# Substitutions at a nanobody interface with a DUF5333 protein

## The starting complex

The starting design was a nanobody (VHH) set against a mostly helical face of a DUF5333 domain-containing protein from Pseudorhodobacter sp. All structures and binding changes were computed, not measured in the laboratory.

Target: MTKIWPVFLIAATLAMGPALAEGKVPLPQEAHINDQLIAAAAGDILRHTCPTLEARTFVVLTKLAQLKSYTRAQGYDEAEVKLFLKDKAQKARIKASAKAYLSAAGALPDNPDSYCAAGEAEIAKGTQVGSLLRSTK

Starting binder: QVQLQESGGGLVQAGGSLRLSCAASAAPFIFPIMGWYRQAPGKERAAAAAASSSGLTAAADSVKGRFTISRDNAKNTVYLQMNSLKPEDTAVYYCAALLNLDDRLDYWGQGTQVTVSS

Modelled complex:
Amino acid sequence: MTKIWPVFLIAATLAMGPALAEGKVPLPQEAHINDQLIAAAAGDILRHTCPTLEARTFVVLTKLAQLKSYTRAQGYDEAEVKLFLKDKAQKARIKASAKAYLSAAGALPDNPDSYCAAGEAEIAKGTQVGSLLRSTK
Amino acid sequence: QVQLQESGGGLVQAGGSLRLSCAASAAPFIFPIMGWYRQAPGKERAAAAAASSSGLTAAADSVKGRFTISRDNAKNTVYLQMNSLKPEDTAVYYCAALLNLDDRLDYWGQGTQVTVSS
């Protein structure tokens, strides 16, 4: 007579997908939130590197308010989101992805003017990154 | 009909401070975004600072650390505390409010002059 009853119950609970039970994915893997943060980080790099690119303050704030609404609608706790946004490893990962985006757009670290050209192209194309910026030229 | 009324502008010496206020009247709800644009002589109107009803804020790089935006949602009012004022801050300051988050519907005040003497 074997006591399989405790093992069988444990096995049954392991068959459940943990993320599906909560109705949300972990924050580092949530595509919309990370895409918005990467776009914001790319815009931030451009405005600090290129003196003729400025953040569109009301648009940036609007996008932040929309993103905050989205996190609540997806069931993320406010404290959990704050910890994610403050985490050094997550910030570094997002910044690295933003640098990769800008490199693909033609920004060269040795050529600051290439950042201005990349930002102007993003504005002209109407990309997510470009929508955060205005050109003073 | 909704109206935005600015106050607190004037003449001030460089290094001085001013506090702008903007009250929204006849609004049956709290605006999701309120803030300030400014237009210096010979320049395009540019955003200075904005605040959400939930307490998020943003400011243009040219004013960060010197200007502080705040809101009183109960009074449907936004404030701009301007410290360490410079002659280049001379502009007409416009209160603005967004009814929704798509930039298509804006409410604007009449503007208040801020003049910073050297």
């Amino acid at each position: 007579m074997t006591k399989i009853w405790p093992v069988f119950l444990i096995a049954a609970t392991l068959a459940m997908g943990p993320a599906l039970a909560e109705g949300k994915v972990p924050l580092p893997q949530e595509a919309h939130i990370n895409d918005q943060l990467i776009a914001a980080a790319a815009g931030d790099i451009l405005r600090h590197t290129c003196p003729t690119l400025e953040a569109r303050t009301f648009v940036v704030l609007t996008k932040l308010a929309q993103l905050k609404s989205y996190t609540r609608a997806q069931g993320y706790d406010e404290a959990e989101v704050k910890l994610f946004l403050k985490d050094k490893a997550q910030k570094a990962r997002i910044k690295a992805s933003a640098k990769a985006y800008l490199s693909a757009a033609g920004a060269l670290p040795d050529n600051p003017d290439s950042y201005c050209a990349a930002g102007e192209a993003e504005i002209a194309k109407g990309t997510q990154v470009g929508s955060l910026l205005r050109s003073t030229k | 009909q909704v109206q935005l009324q600015e106050s607190g502008g004037g003449l001030v010496q460089a290094g001085g401070s001013l506090r702008l206020s903007c009250a929204a009247s006849a609004a049956p709800f709290i605006f999701p975004i309120m803030g300030w644009y400014r237009q210096a002589p010979g320049k395009e109107r540019a955003a200075a600072a904005a605040a959400s009803s939930s307490g998020l804020t943003a400011a243009a790089d040219s004013v960060k650390g010197r200007f502080t935006i705040s809101r009183d949602n109960a009074k449907n009012t936004v404030y701009l505390q301007m410290n360490s004022l410079k002659p280049e801050d001379t502009a007409v300051y416009y209160c603005a409010a967004l009814l929704n988050l798509d930039d298509r519907l804006d409410y604007w005040g009449q503007g208040t002059q801020v003049t910073v003497s050297s």

Numbering is sequential along each chain, not by an antibody scheme. Target Phe58 lay among binder Ile33, Tyr37, Ala47, Ala50, Ala96 and Leu98. The binder's CDR2 loop covered target Leu61, Leu64 and Ala65, while CDR3 reached target Thr62 and Gln66. Binder framework residues Glu44 and Asp61 formed salt bridges with target Arg134 and Arg47, respectively.

Each trial modified the best binder so far, called the parent sequence, and was compared with it.

## CDR2 and CDR3 along the helical face

Trial 1 made Ser52→Arg + Asp103→Gly. Ser52 in CDR2 had grazed target Leu61, and Asp103 in CDR3 had grazed target Arg56 and Val59. The pair lowered predicted affinity. Arg52 packed against and hydrogen-bonded to target Thr62, and Gly103 skimmed target Arg56 and Arg134, but the binder sat differently. The original arrangement may have lacked room for arginine.

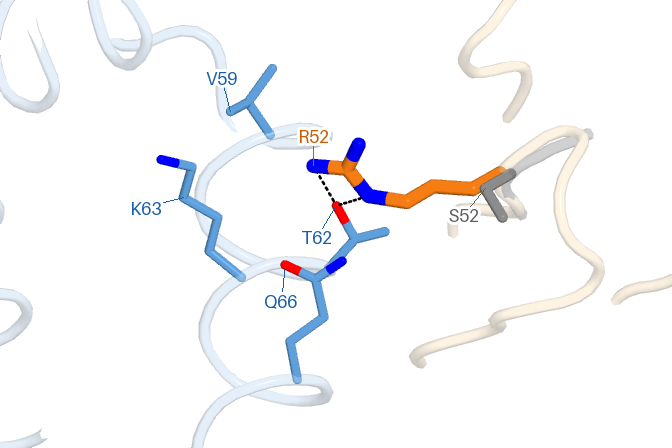
Ser52→Arg near target Val59, Thr62, Lys63 and Gln66, with the old binder overlaid on the new pose (old side chain gray, new orange, target blue). Each close-up shows one of several predicted models, with close polar atoms joined by dashes; a bond that most other predictions lack is treated as absent in the text.

Trial 2 combined Ala58→Thr + Ala96→Ser, whose alanines had rested on target Leu61 and Phe58, respectively. Owing to these substitutions, the modelled complex weakened. Both contacts persisted, and Thr58 also reached target Thr57. Placing hydroxyl groups against nonpolar side chains may have been costly, though neither substitution was tested alone.

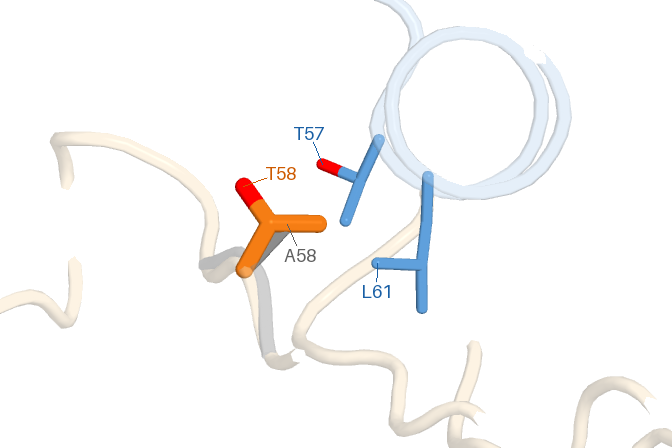
Ala58→Thr beside target Thr57 and Leu61.

Trial 3 made Ala58→Leu + Asp106→His, replacing the alanine on target Leu61 and a CDR3 aspartate with no stable target contact. Carrying both, the binder was predicted to bind better and became the parent sequence. Leu58 spanned target Thr57, Val60 and Leu61, while His106 found no steady partner in this model. Fuller hydrophobic packing was a plausible cause, but the loss of a negative charge could also have contributed.

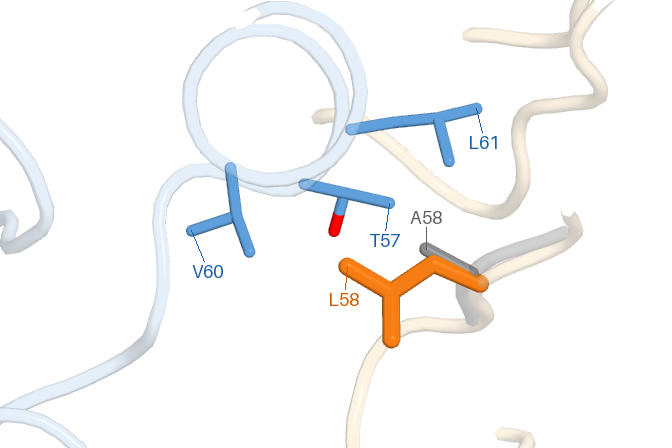
Ala58→Leu beside target Thr57, Val60 and Leu61.

Trial 4 made Asp103→Ser, where the aspartate now brushed target Val59 and Thr62. The substitution raised predicted affinity and was kept. Ser103 had no lasting contact. Elsewhere, binder Ile33 gained target Thr62 and binder Ala50 gained target Leu61, while binder Ala47 and Leu101 left target Phe58 and Thr62, respectively. The benefit may therefore have come indirectly, as the interface resettled.

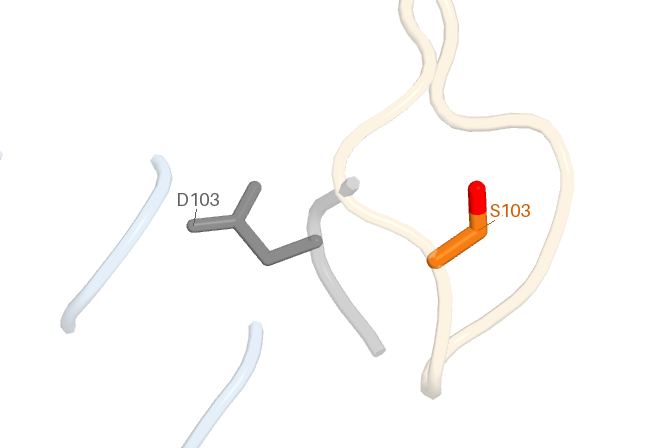
Asp103→Ser, with the old binder overlaid on the new pose.

Trial 5 made Leu58→Trp at the contact with target Thr57, Val60 and Leu61. With tryptophan there, the modelled complex weakened greatly, and the binder could not be placed reliably. The indole ring was probably too large for a site that accommodated leucine.

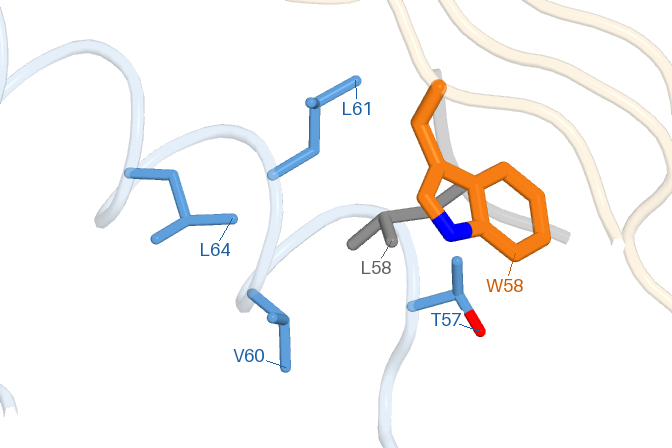
Leu58→Trp with target Thr57, Val60, Leu61 and Leu64.

## The region around target Leu64 and Gln66

Trial 6 made Asp102→His in CDR3, where the aspartate lay at the fringe of target Gln66. Carrying histidine, the binder was predicted to bind better than the parent sequence and replaced it. His102 held no steady contact, so the contacts did not explain the gain. As in the earlier improvements, CDR3 had lost an aspartate, suggesting that less negative charge suited this loop.

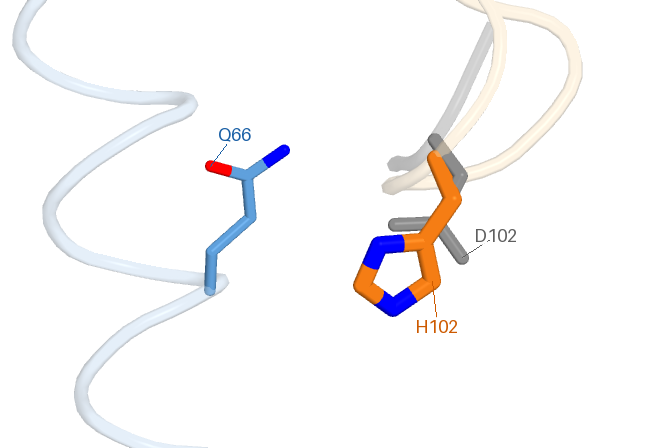
Asp102→His near target Gln66.

Trial 7 made Leu56→Thr in CDR2, where the leucine had leaned on target Leu64. This lowered predicted affinity. Thr56 met target Leu61 instead, and was probably too short and polar to replace the leucine-to-leucine contact.

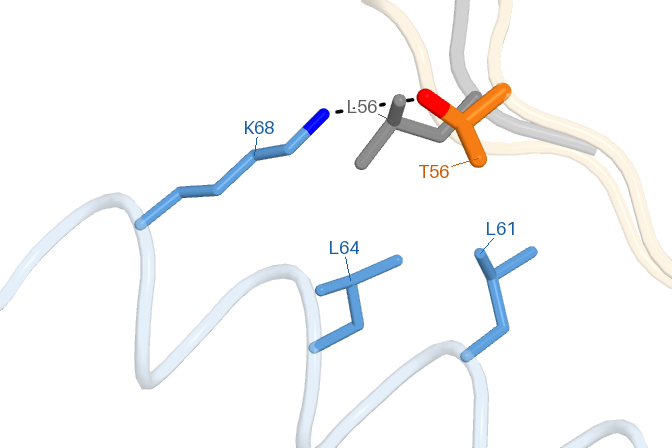
Leu56→Thr with target Leu61, Leu64 and Lys68.

Trial 8 made Leu101→Arg in CDR3. The leucine had packed against target Ala65 and Gln66, with a backbone hydrogen bond to the latter. Owing to this substitution, the modelled complex weakened. Arg101 kept that bond and added one to the backbone of target Ala65, but lost the packing. Binder Leu56 gained contacts, while binder Ala46, Ala47 and Ala50 lost some. An added hydrogen bond apparently could not make up for the nonpolar contact.

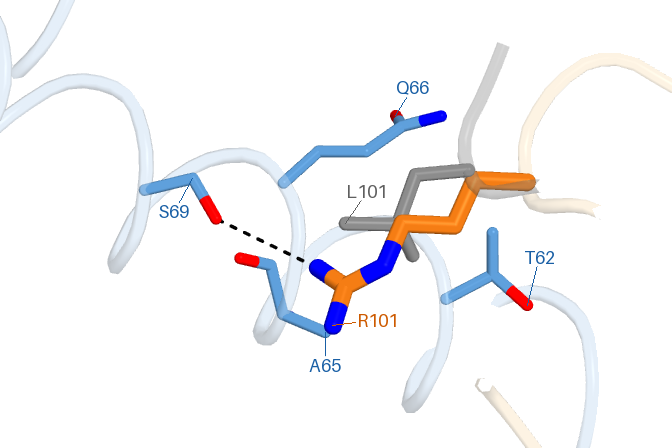
Leu101→Arg with target Thr62, Ala65, Gln66 and Ser69.

## The surface facing target Phe58 and Leu61

Trial 9 combined Leu58→Ser + Ala96→Tyr. The leucine had covered target Val60 and Leu61, and the alanine had met target Phe58. Carrying the pair, the binder was predicted to bind far worse than the parent sequence. Ser58 retained only target Leu61. Tyr96 contacted target Phe58, but binder Leu98 no longer did, and framework contacts were lost even as binder Ser54 gained a hydrogen bond to target Lys68. Reduced hydrophobic coverage, crowding by tyrosine or both could have been responsible.

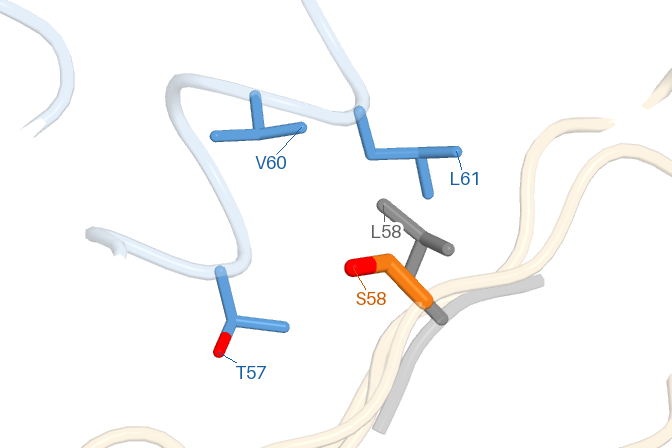
Leu58→Ser beside target Thr57, Val60 and Leu61.

Trial 10 made Leu98→Ile + His102→Asn. Leu98 had pressed against target Phe58, whereas His102 had no regular partner. The pair sharply lowered predicted affinity. Ile98 still met target Phe58 and Asn102 grazed target Gln66, but binder Ala50 and Leu58 both lost target Leu61. Isoleucine branches closer to the backbone and may have disturbed the fit, although its effect was not isolated.

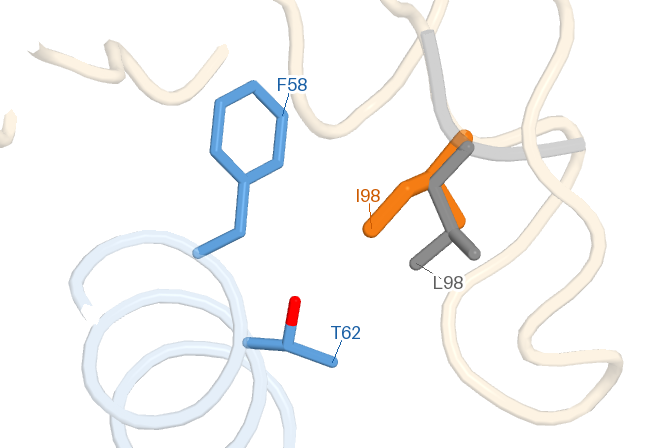
Leu98→Ile beside target Phe58 and Thr62.

Trial 11 made Gly35→Asn + Ala50→Ser. Gly35 in CDR1 had only skimmed target Phe58, while Ala50 lay against target Phe58 and Leu61. With these substitutions, the modelled complex weakened greatly. Ser50 kept the alanine's contacts and Asn35 reached target Phe58, but binder Ile33 lost target Phe58 and Thr62. Added bulk and polarity beside the aromatic ring probably outweighed new CDR2 contacts with target Ala65 and Lys68.

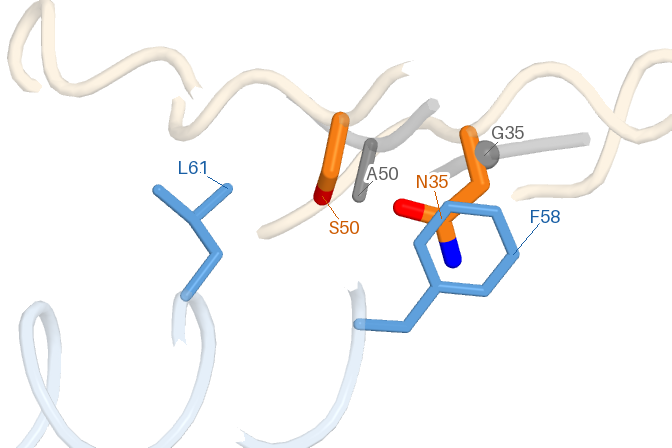
Gly35→Asn + Ala50→Ser beside target Phe58 and Leu61.

Trial 12 made Ser52→Leu at the edge of target Leu61. Carrying leucine, the binder was predicted to bind far worse than the parent sequence. Leu52 merely brushed target Thr62, and the binder shifted, parting its Ala50 from target Leu61 and loosening its Leu101 against target Gln66. Together with the arginine trial, this suggested a limit on size at position 52.

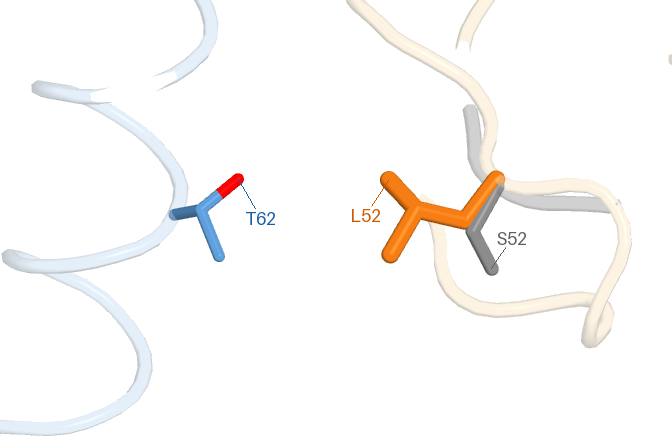
Ser52→Leu near target Thr62, with the old binder overlaid on the new pose.

Trial 13 combined Ala51→Val + Ser52→Lys, at CDR2 positions in marginal contact with target Leu61. The pair lowered predicted affinity severely, leaving no dependable binding arrangement. This fitted a need for a small residue at position 52, though valine may have contributed.

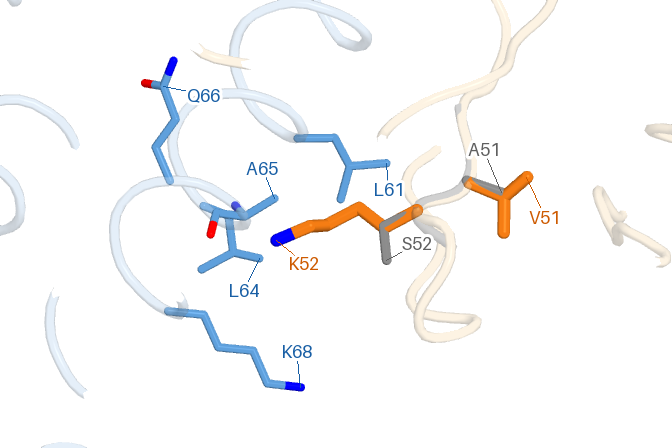
Ala51→Val + Ser52→Lys overlaid on the earlier pose, with target Leu61, Leu64, Ala65, Gln66 and Lys68.

Trial 14 made Gly35→Leu + Ala59→Pro, replacing residues that lightly touched target Phe58 and Thr57, respectively. Owing to the pair, the modelled complex became much weaker. Leu35 packed against target Phe58 while binder Tyr37 lost it, and Pro59 remained marginal. Other framework contacts also disappeared, although binder Leu56 and His102 gained packing. Leucine may have filled space the ring needed, or proline may have distorted the backbone.

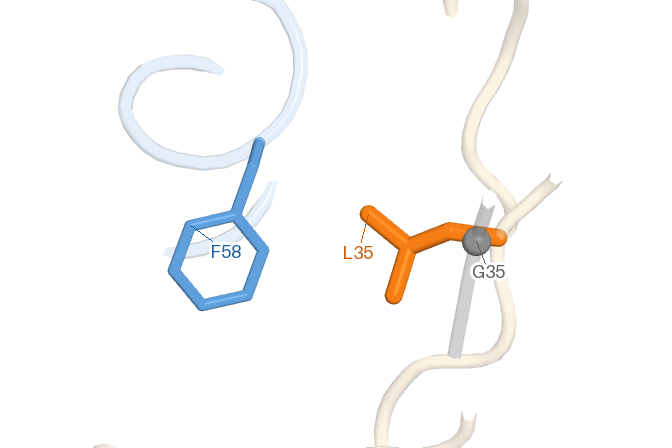
Gly35→Leu beside target Phe58.

Trial 15 made Ala97→Asp at the base of CDR3, where the alanine scarcely reached target Phe58. Carrying aspartate, the binder was predicted to bind far worse than the parent sequence and had no reliable placement. A charge so near the hydrophobic centre may have been hard to bury, but no contacts were available to confirm this.

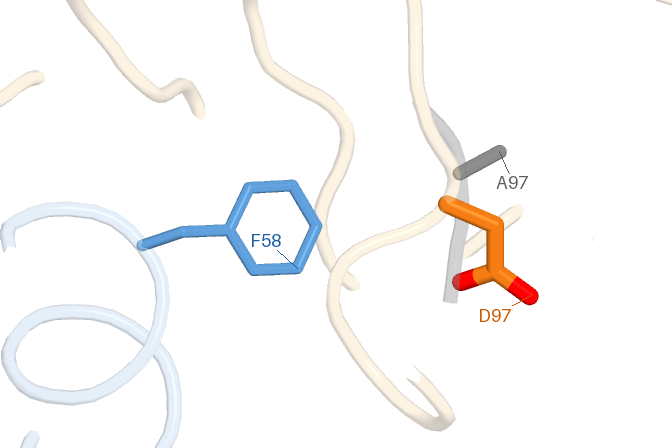
Ala97→Asp overlaid on the earlier pose, with target Phe58.

## The resulting interface

The best design carried Ala58→Leu + Asp102→His + Asp103→Ser + Asp106→His and was predicted to bind far better than the starting design. Its interface was modelled with confidence, and binder His106 now also lay against target Phe58.

Final binder: QVQLQESGGGLVQAGGSLRLSCAASAAPFIFPIMGWYRQAPGKERAAAAAASSSGLTLAADSVKGRFTISRDNAKNTVYLQMNSLKPEDTAVYYCAALLNLHSRLHYWGQGTQVTVSS

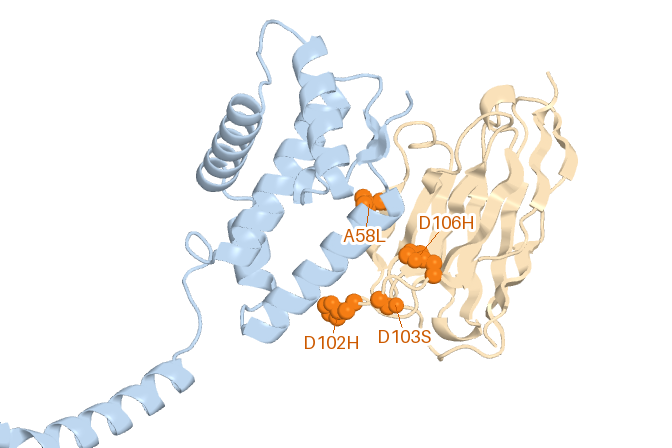
The final complex, with the target pale blue, the binder pale orange and side chains that differ from the start as orange spheres.

The predictions favored a close, largely nonpolar fit around target Phe58 and Leu61. Binder Ile33, Tyr37 and Leu98 supplied the larger side chains, while small Gly35, Ala50 and Ala96 appeared to leave room for the ring. Leucine was preferred at binder positions 56, 58 and 101, covering the target helix from Val60 to Gln66. The salt bridges from binder Glu44 and Asp61 persisted but were not tested.

The predictions also favored replacing the aspartates at binder positions 102 and 103, and possibly 106. They disfavored large residues at binder position 52, tryptophan at 58, aspartate at 97 and, on the evidence of paired substitutions, added bulk or polarity in the pocket for target Phe58.